The target was a DinB-like domain-containing protein from an Anaerolineae bacterium.

Target sequence: MTSTEKISIYLELGKKKTIACTLNYFGLFRIAKSEDEALASLLAYSKRYSEILNTAGIDFQAPSSLDDLNIIARYEGNATTDFGSPGIIPDEDKRNISETDQERYEKLLRVCWKAFDKTVINAKGKELRKGPRGGGRSLEKIIQHVRESNLAYLRKQAQTVPKELREDMHVIHLAILETLHAAVRGEIPEKGPRGGALWPTPYFVRSTVGHVVDHIWEIEDRVLK

Starting minibinder sequence: SEQERIERLIAAFMEELEAKDGNMDNDDVKKFLKENMDSYGLDKDDDDLFDYDKYEELLLTIR

All structures and effects on binding described here were computed, not measured.

## Trial 1: positions 7, 26 and 63

Replacing binder Glu7 with Lys, Asn26 with Thr and Arg63 with His gave a design that ranked far lower than the starting sequence, which remained the parent, or best design so far. Glu7 had made no lasting contact, but Asn26, in helix 2, had hydrogen-bonded to target His145 and Glu148, and the terminal Arg63 had formed a salt bridge with target Asp214. The variant could not be placed reliably on the target, leaving the cause unresolved.

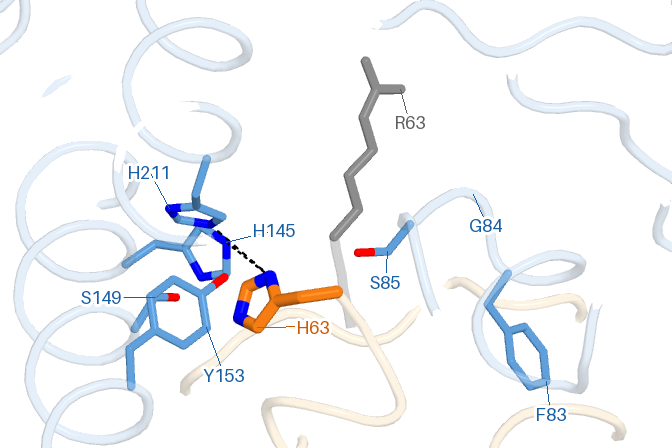
Binder Arg63 to His near target Gly84, Ser85 and His145, with the old side chain gray, the new one orange and target residues blue. Dashes in these pictures mark polar contacts in a single prediction; a bond that most other predictions lack is treated as absent in the text.

## Trial 2: positions 2 and 17

Glu2 to Ser and Leu17 to Phe, both in binder helix 1, were predicted to weaken binding greatly and were discarded. Phe17 lay against target Phe83 as leucine had, whereas Ser2 gave up the salt bridge to target Arg194. Binder Glu56 also lost its contacts with target Leu151 and Arg166. Either the missing charge or the bulkier ring could have been responsible.

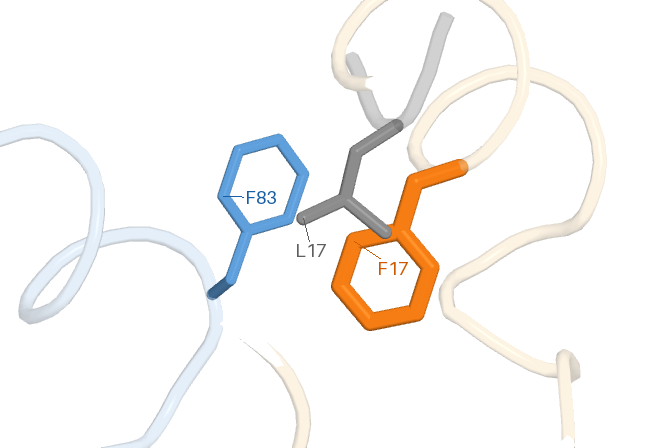
Binder Leu17 to Phe beside target Phe83.

## Trial 3: positions 22 and 30

With Gly22 changed to Tyr and Lys30 to Arg, the binder was much less likely to bind, by the model, and the parent stood. Gly22, in a loop, had grazed target Phe83, while Lys30 had paired with target Glu148. No dependable pose emerged. Arginine preserved the charge, so the likelier difficulty was tyrosine, which is larger than glycine and allows fewer backbone conformations.

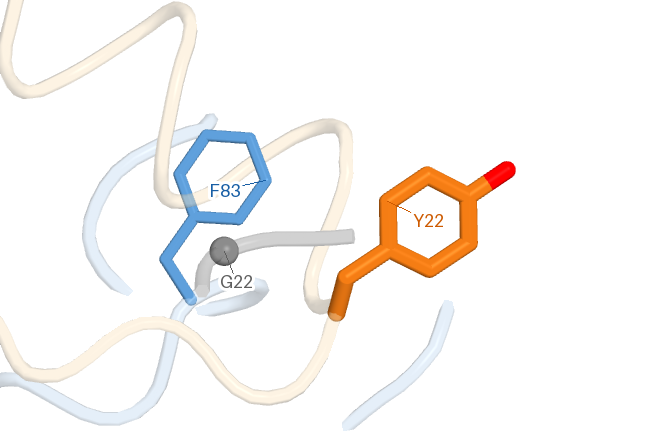
Binder Gly22 to Tyr near target Phe83, with the variant overlaid on the parent's pose.

## Trial 4: positions 14 and 61

Met14 to Ile and Thr61 to Ile came out ahead in the prediction, and this design became the parent. In helix 1, Ile14 retained methionine's packing against target Ala79 and Phe83; in helix 3, Ile61 only brushed target Thr80 and Phe83, as threonine had. Compact hydrophobic side chains may have suited this largely nonpolar patch, but the contacts did not explain the gain or show which replacement supplied it.

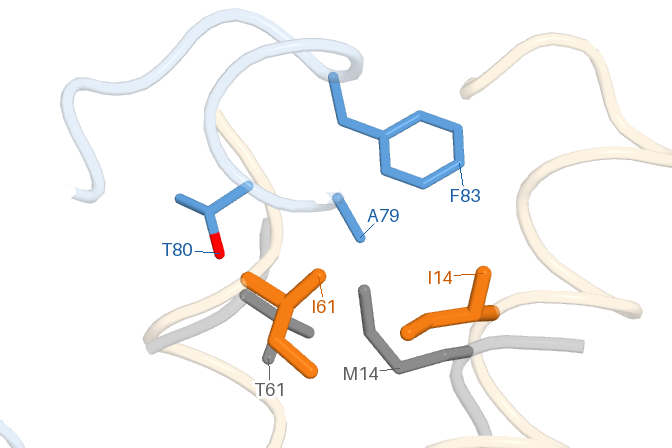
Binder Met14 to Ile and Thr61 to Ile, with target Ala79, Thr80 and Phe83.

## Trial 5: positions 20, 53 and 57

The combination of Lys20 to Gly, Asp53 to Glu and Glu57 to Lys was expected to reduce affinity and was not kept. Glu53 still paired with target Arg194 but no longer with Arg155. Lys57 lost the salt bridge to target Lys156, and binder Glu56 lost its bridge to target Arg166. Making helix 3 less acidic plausibly hurt against this basic surface, although Gly20, hardly in contact with the target, might also have loosened helix 1.

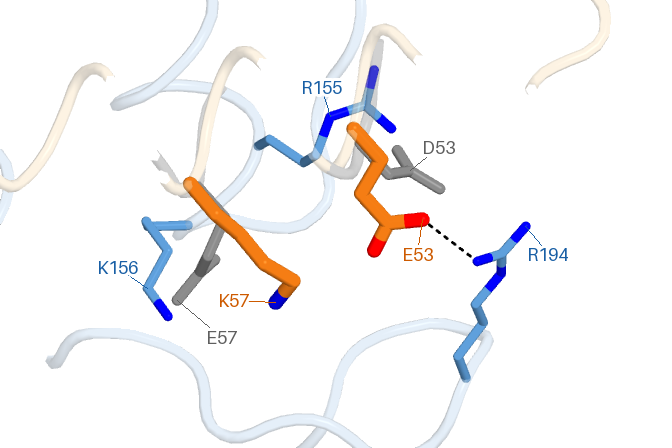
Binder Asp53 to Glu and Glu57 to Lys, with target Arg155, Lys156 and Arg194.

## Trial 6: positions 18 and 30

Glu18 to Ala together with Lys30 to Arg left the ranking about level, so the parent was retained. Ala18 still rested on target Phe83 but lacked the salt bridge to target Lys16, which therefore seemed dispensable. Arg30 maintained the pairing with target Glu148. This tolerance of arginine strengthened the suspicion that Tyr22 had caused the drop in trial 3.

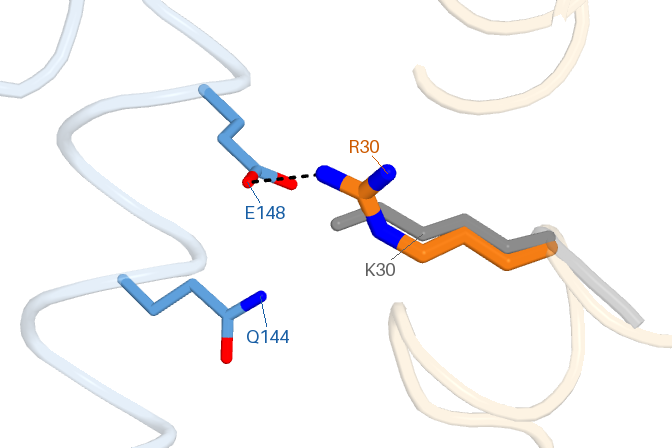
Binder Lys30 to Arg, with target Gln144 and Glu148.

## Trial 7: positions 2 and 26

Changing Glu2 to Arg and Asn26 to Leu put the design far behind in the prediction, and both replacements were dropped. The model found no convincing placement. Arginine reversed a charge that had paired with target Arg194, and leucine could not reproduce the asparagine's hydrogen bonds to target His145 and Glu148. Both positions had been altered in earlier low-ranking designs, so either could have mattered.

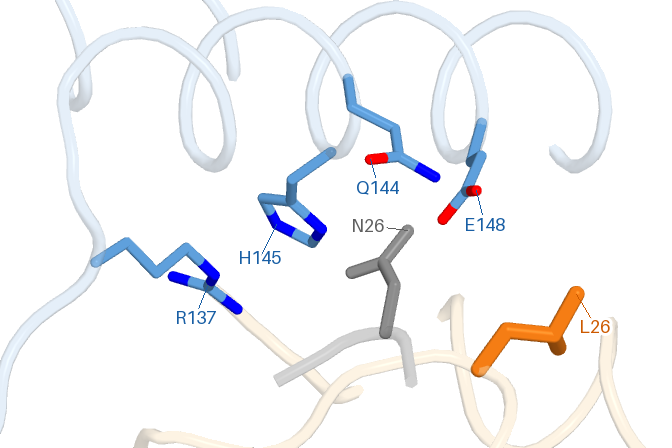
Binder Asn26 to Leu among target Arg137, Gln144, His145 and Glu148.

## Trial 8: positions 55, 56 and 62

Tyr55 to Met, Glu56 to Phe and Ile62 to Met were together expected to reduce affinity sharply and were set aside. In the parent, Tyr55 had hydrogen-bonded to target Glu148, Glu56 had bridged target Arg155 and Arg166, and Ile62 had leaned on target His145. The variant's pose was too uncertain to interpret, but removing both the hydroxyl and the carboxylate probably left charged target residues without partners.

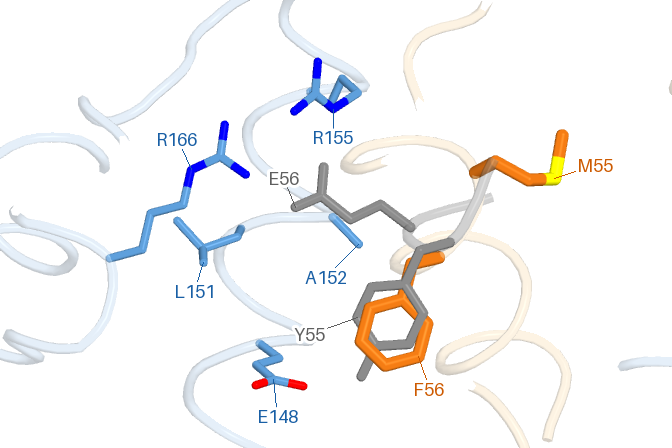
Binder Tyr55 to Met and Glu56 to Phe, overlaid on the parent's pose near target Glu148, Arg155 and Arg166.

## Trial 9: positions 49, 54 and 56

Leu49 to Asp, Lys54 to Leu and Glu56 to Asp were predicted to strengthen binding, and all three passed into the new parent. Leu54 removed a positive charge beside target Arg194, and the shorter Asp56 kept the salt bridges to target Arg155 and Arg166. Asp49, in a loop, made no persistent contact, but binder Asp51 now paired with target Arg194.

A more negative binder surface probably suited these arginines, although no replacement was tested alone. The gain came even though binder Lys44 approached target Arg194 and binder Glu57 lost its bridge to target Lys156.

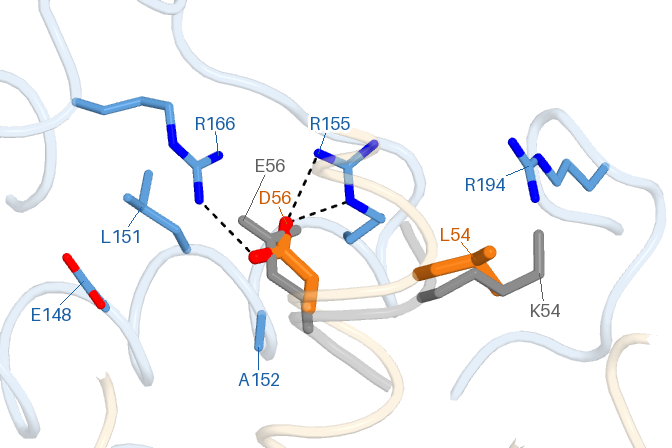
Binder Lys54 to Leu and Glu56 to Asp, with target Ala152, Arg155, Arg166 and Arg194.

## Trial 10: positions 50 and 63

A design carrying Phe50 to Gln and Arg63 to His ranked lower and did not displace the parent. Gln50 lay against target Arg194, where phenylalanine had made no regular contact, but the salt bridges from binder Asp51 and Asp56 to target Arg194 and Arg166, respectively, disappeared. His63 nestled among target Gly84, Ser85 and His211, yet this packing apparently did not make up for the lost charge pairs, including Arg63's with target Asp214.

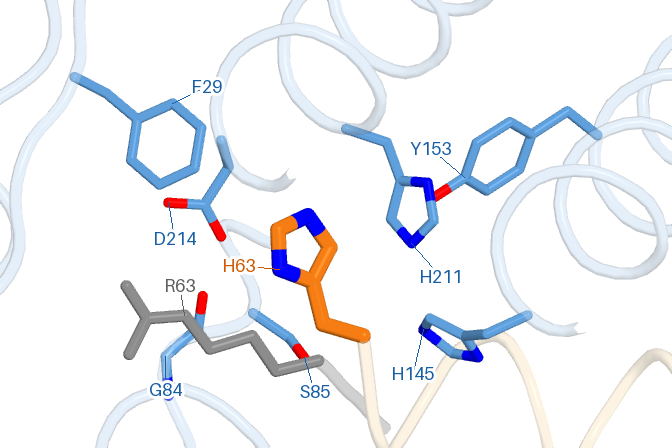
Binder Arg63 to His, with target Gly84, Ser85, His211 and Asp214.

## Trial 11: positions 26 and 63

Asn26 to Asp, paired with Arg63 to His, made the design less likely to bind, by the model, and the parent was kept. Asp26 held the hydrogen bond to target His145 but lost that to Glu148, which it now faced with a like charge; unlike an amide, a carboxylate cannot donate a hydrogen bond. His63, usually neutral, offered target Asp214 a hydrogen bond in place of a salt bridge. Both changes plausibly contributed.

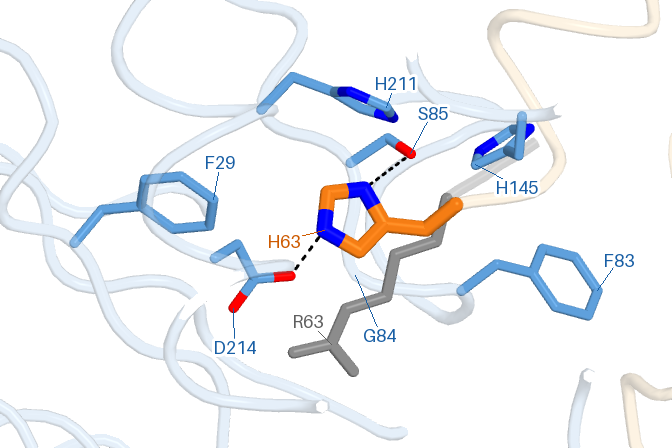
Binder Arg63 to His near target Gly84, Ser85, His145 and Asp214.

## Trial 12: positions 27 and 53

Asp27 to Asn and Asp53 to Asn made little difference to the prediction and were not adopted. Asn27 exchanged a salt bridge with target Lys141 for a hydrogen bond to target Gln144. Asn53 gave up its bridges to target Arg155 and Arg194 but hydrogen-bonded to the former and lay against both. New pairings of binder Asp48 and Glu57 with target Lys163 and Lys156 may have compensated.

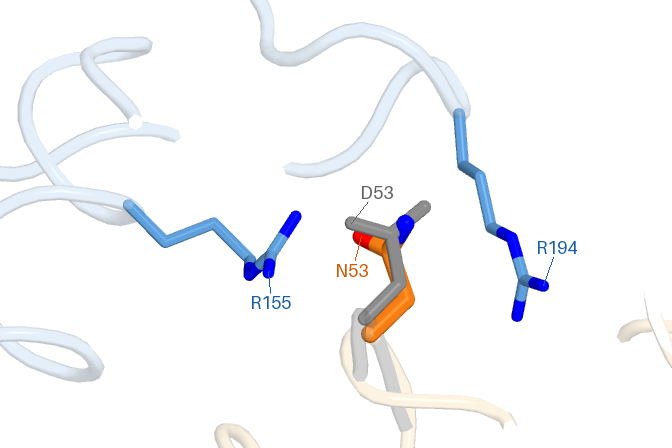
Binder Asp53 to Asn, with target Arg155 and Arg194.

## Trial 13: positions 25 and 53

After Asp25 to Gly and Asp53 to Glu, expected affinity was essentially unchanged, as was the choice of parent. Gly25 lost the loop's salt bridge to target Lys141, though binder Asp27 still supplied one. Glu53 again paired with target Arg194 while only packing against Arg155. Its tolerance here suggested that Gly20 or Lys57 lay behind the decline in trial 5.

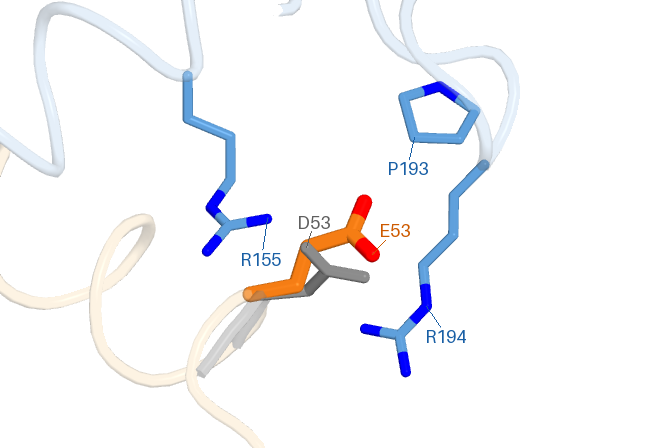
Binder Asp53 to Glu beside target Arg155, Pro193 and Arg194.

## Trial 14: positions 10, 50 and 63

Ile10 to Val, Phe50 to Gln and Arg63 to His came out behind in the prediction and were not carried forward. Neither residue at position 10 engaged the target steadily, and Gln50 scarcely reached target Arg194. His63 hydrogen-bonded to target Asp214 in place of the salt bridge. As in trial 10, binder Asp51 and Asp56 lost their pairings with target Arg194 and Arg166, pointing to the shared replacements.

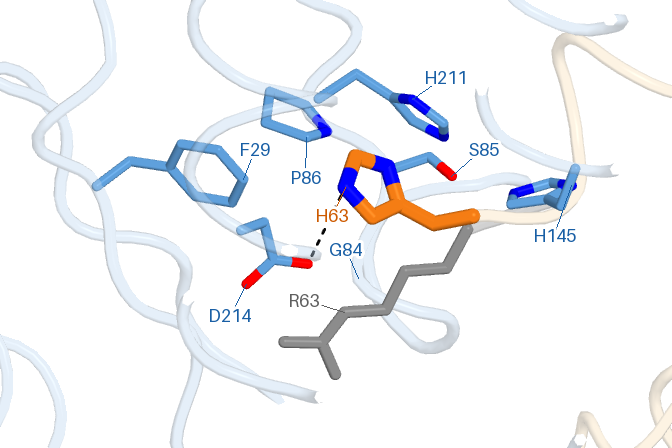
Binder Arg63 to His, with target Gly84, Ser85, His211 and Asp214.

## Trial 15: positions 15, 50 and 63

Glu15 to Lys, with Phe50 to Gln and Arg63 to His, was predicted to weaken binding, leaving the parent in place. Position 15 stayed clear of the target, and His63 again only hydrogen-bonded to and packed against target Asp214. The same Asp51 and Asp56 bridges vanished. Because they had survived with His63 in trial 11, binder Phe50 may have helped position these acids by supporting its loop.

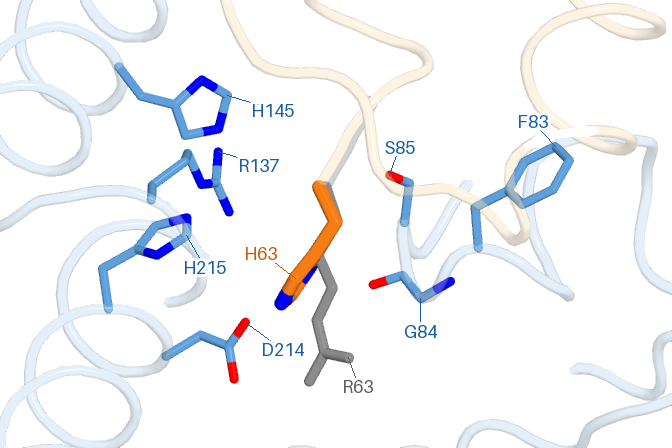
Binder Arg63 to His among target Gly84, Arg137, His145 and Asp214.

## Trial 16: positions 22 and 27

The variant with Gly22 to Ile and Asp27 to Glu ranked lower and was not retained. Ile22 lost glycine's light touch on target Phe83, while Glu27 kept the bridge to target Lys141 and also reached Arg137. The binder shifted, however, and its Asn26 lost hold of target His145 and Glu148. As with tyrosine, a larger residue at position 22 may have distorted the loop, although Glu27 could not be excluded.

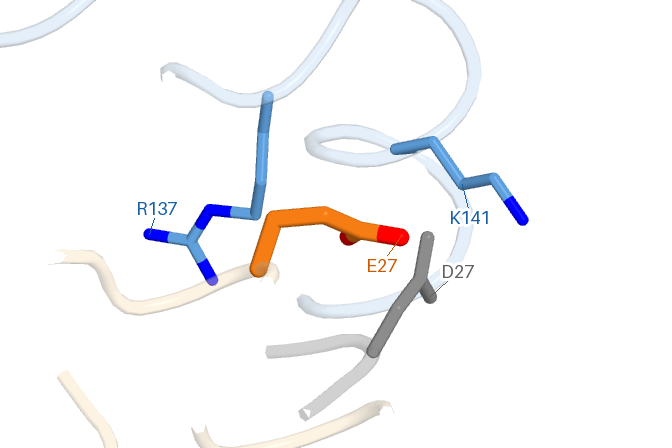
Binder Asp27 to Glu near target Arg137 and Lys141, with the parent overlaid on the new pose.

## What the predictions favored

The best design came from trial 9. It carried Met14 to Ile, Leu49 to Asp, Lys54 to Leu, Glu56 to Asp and Thr61 to Ile, ranked higher than the starting design and had a confidently modelled interface.

Final sequence: SEQERIERLIAAFIEELEAKDGNMDNDDVKKFLKENMDSYGLDKDDDDDFDYDLYDELLLIIR

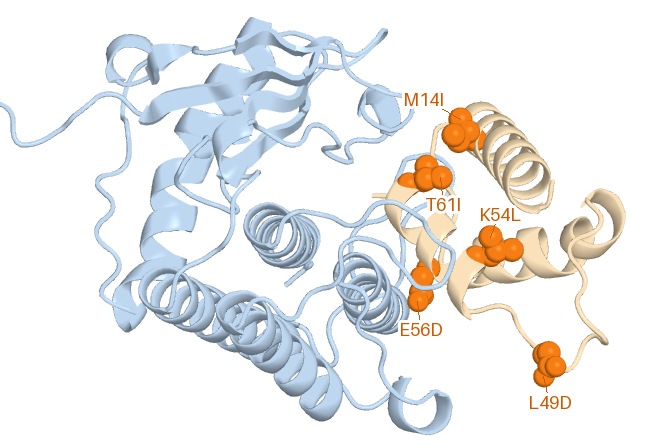
The final complex, with the target pale blue, the binder pale orange and side chains that differ from the start as orange spheres.

Because replacements were always combined, individual preferences remained inferences. The predictions favored acidic binder residues facing target Arg155, Arg166 and Arg194, notably Asp51 and Asp56, with Asp, Glu or Asn tolerated at position 53. Around target Glu148, they favored hydrogen-bond donors at Asn26 and Tyr55 and either Lys or Arg at position 30. Arg63 supplied the positive partner for target Asp214. Hydrophobic binder residues completed the interface: Ile14, Leu17 and Ile61 at target Ala79, Phe83 and Thr80, respectively, and the untested Leu60 against target Ala152, Tyr153 and Trp199.

The combinations to avoid, by the model, were those that replaced binder Glu2, Asn26, Phe50 or Arg63, enlarged Gly22, removed the polar groups at positions 55 and 56, or added positive charge to helix 3 opposite the target's basic surface.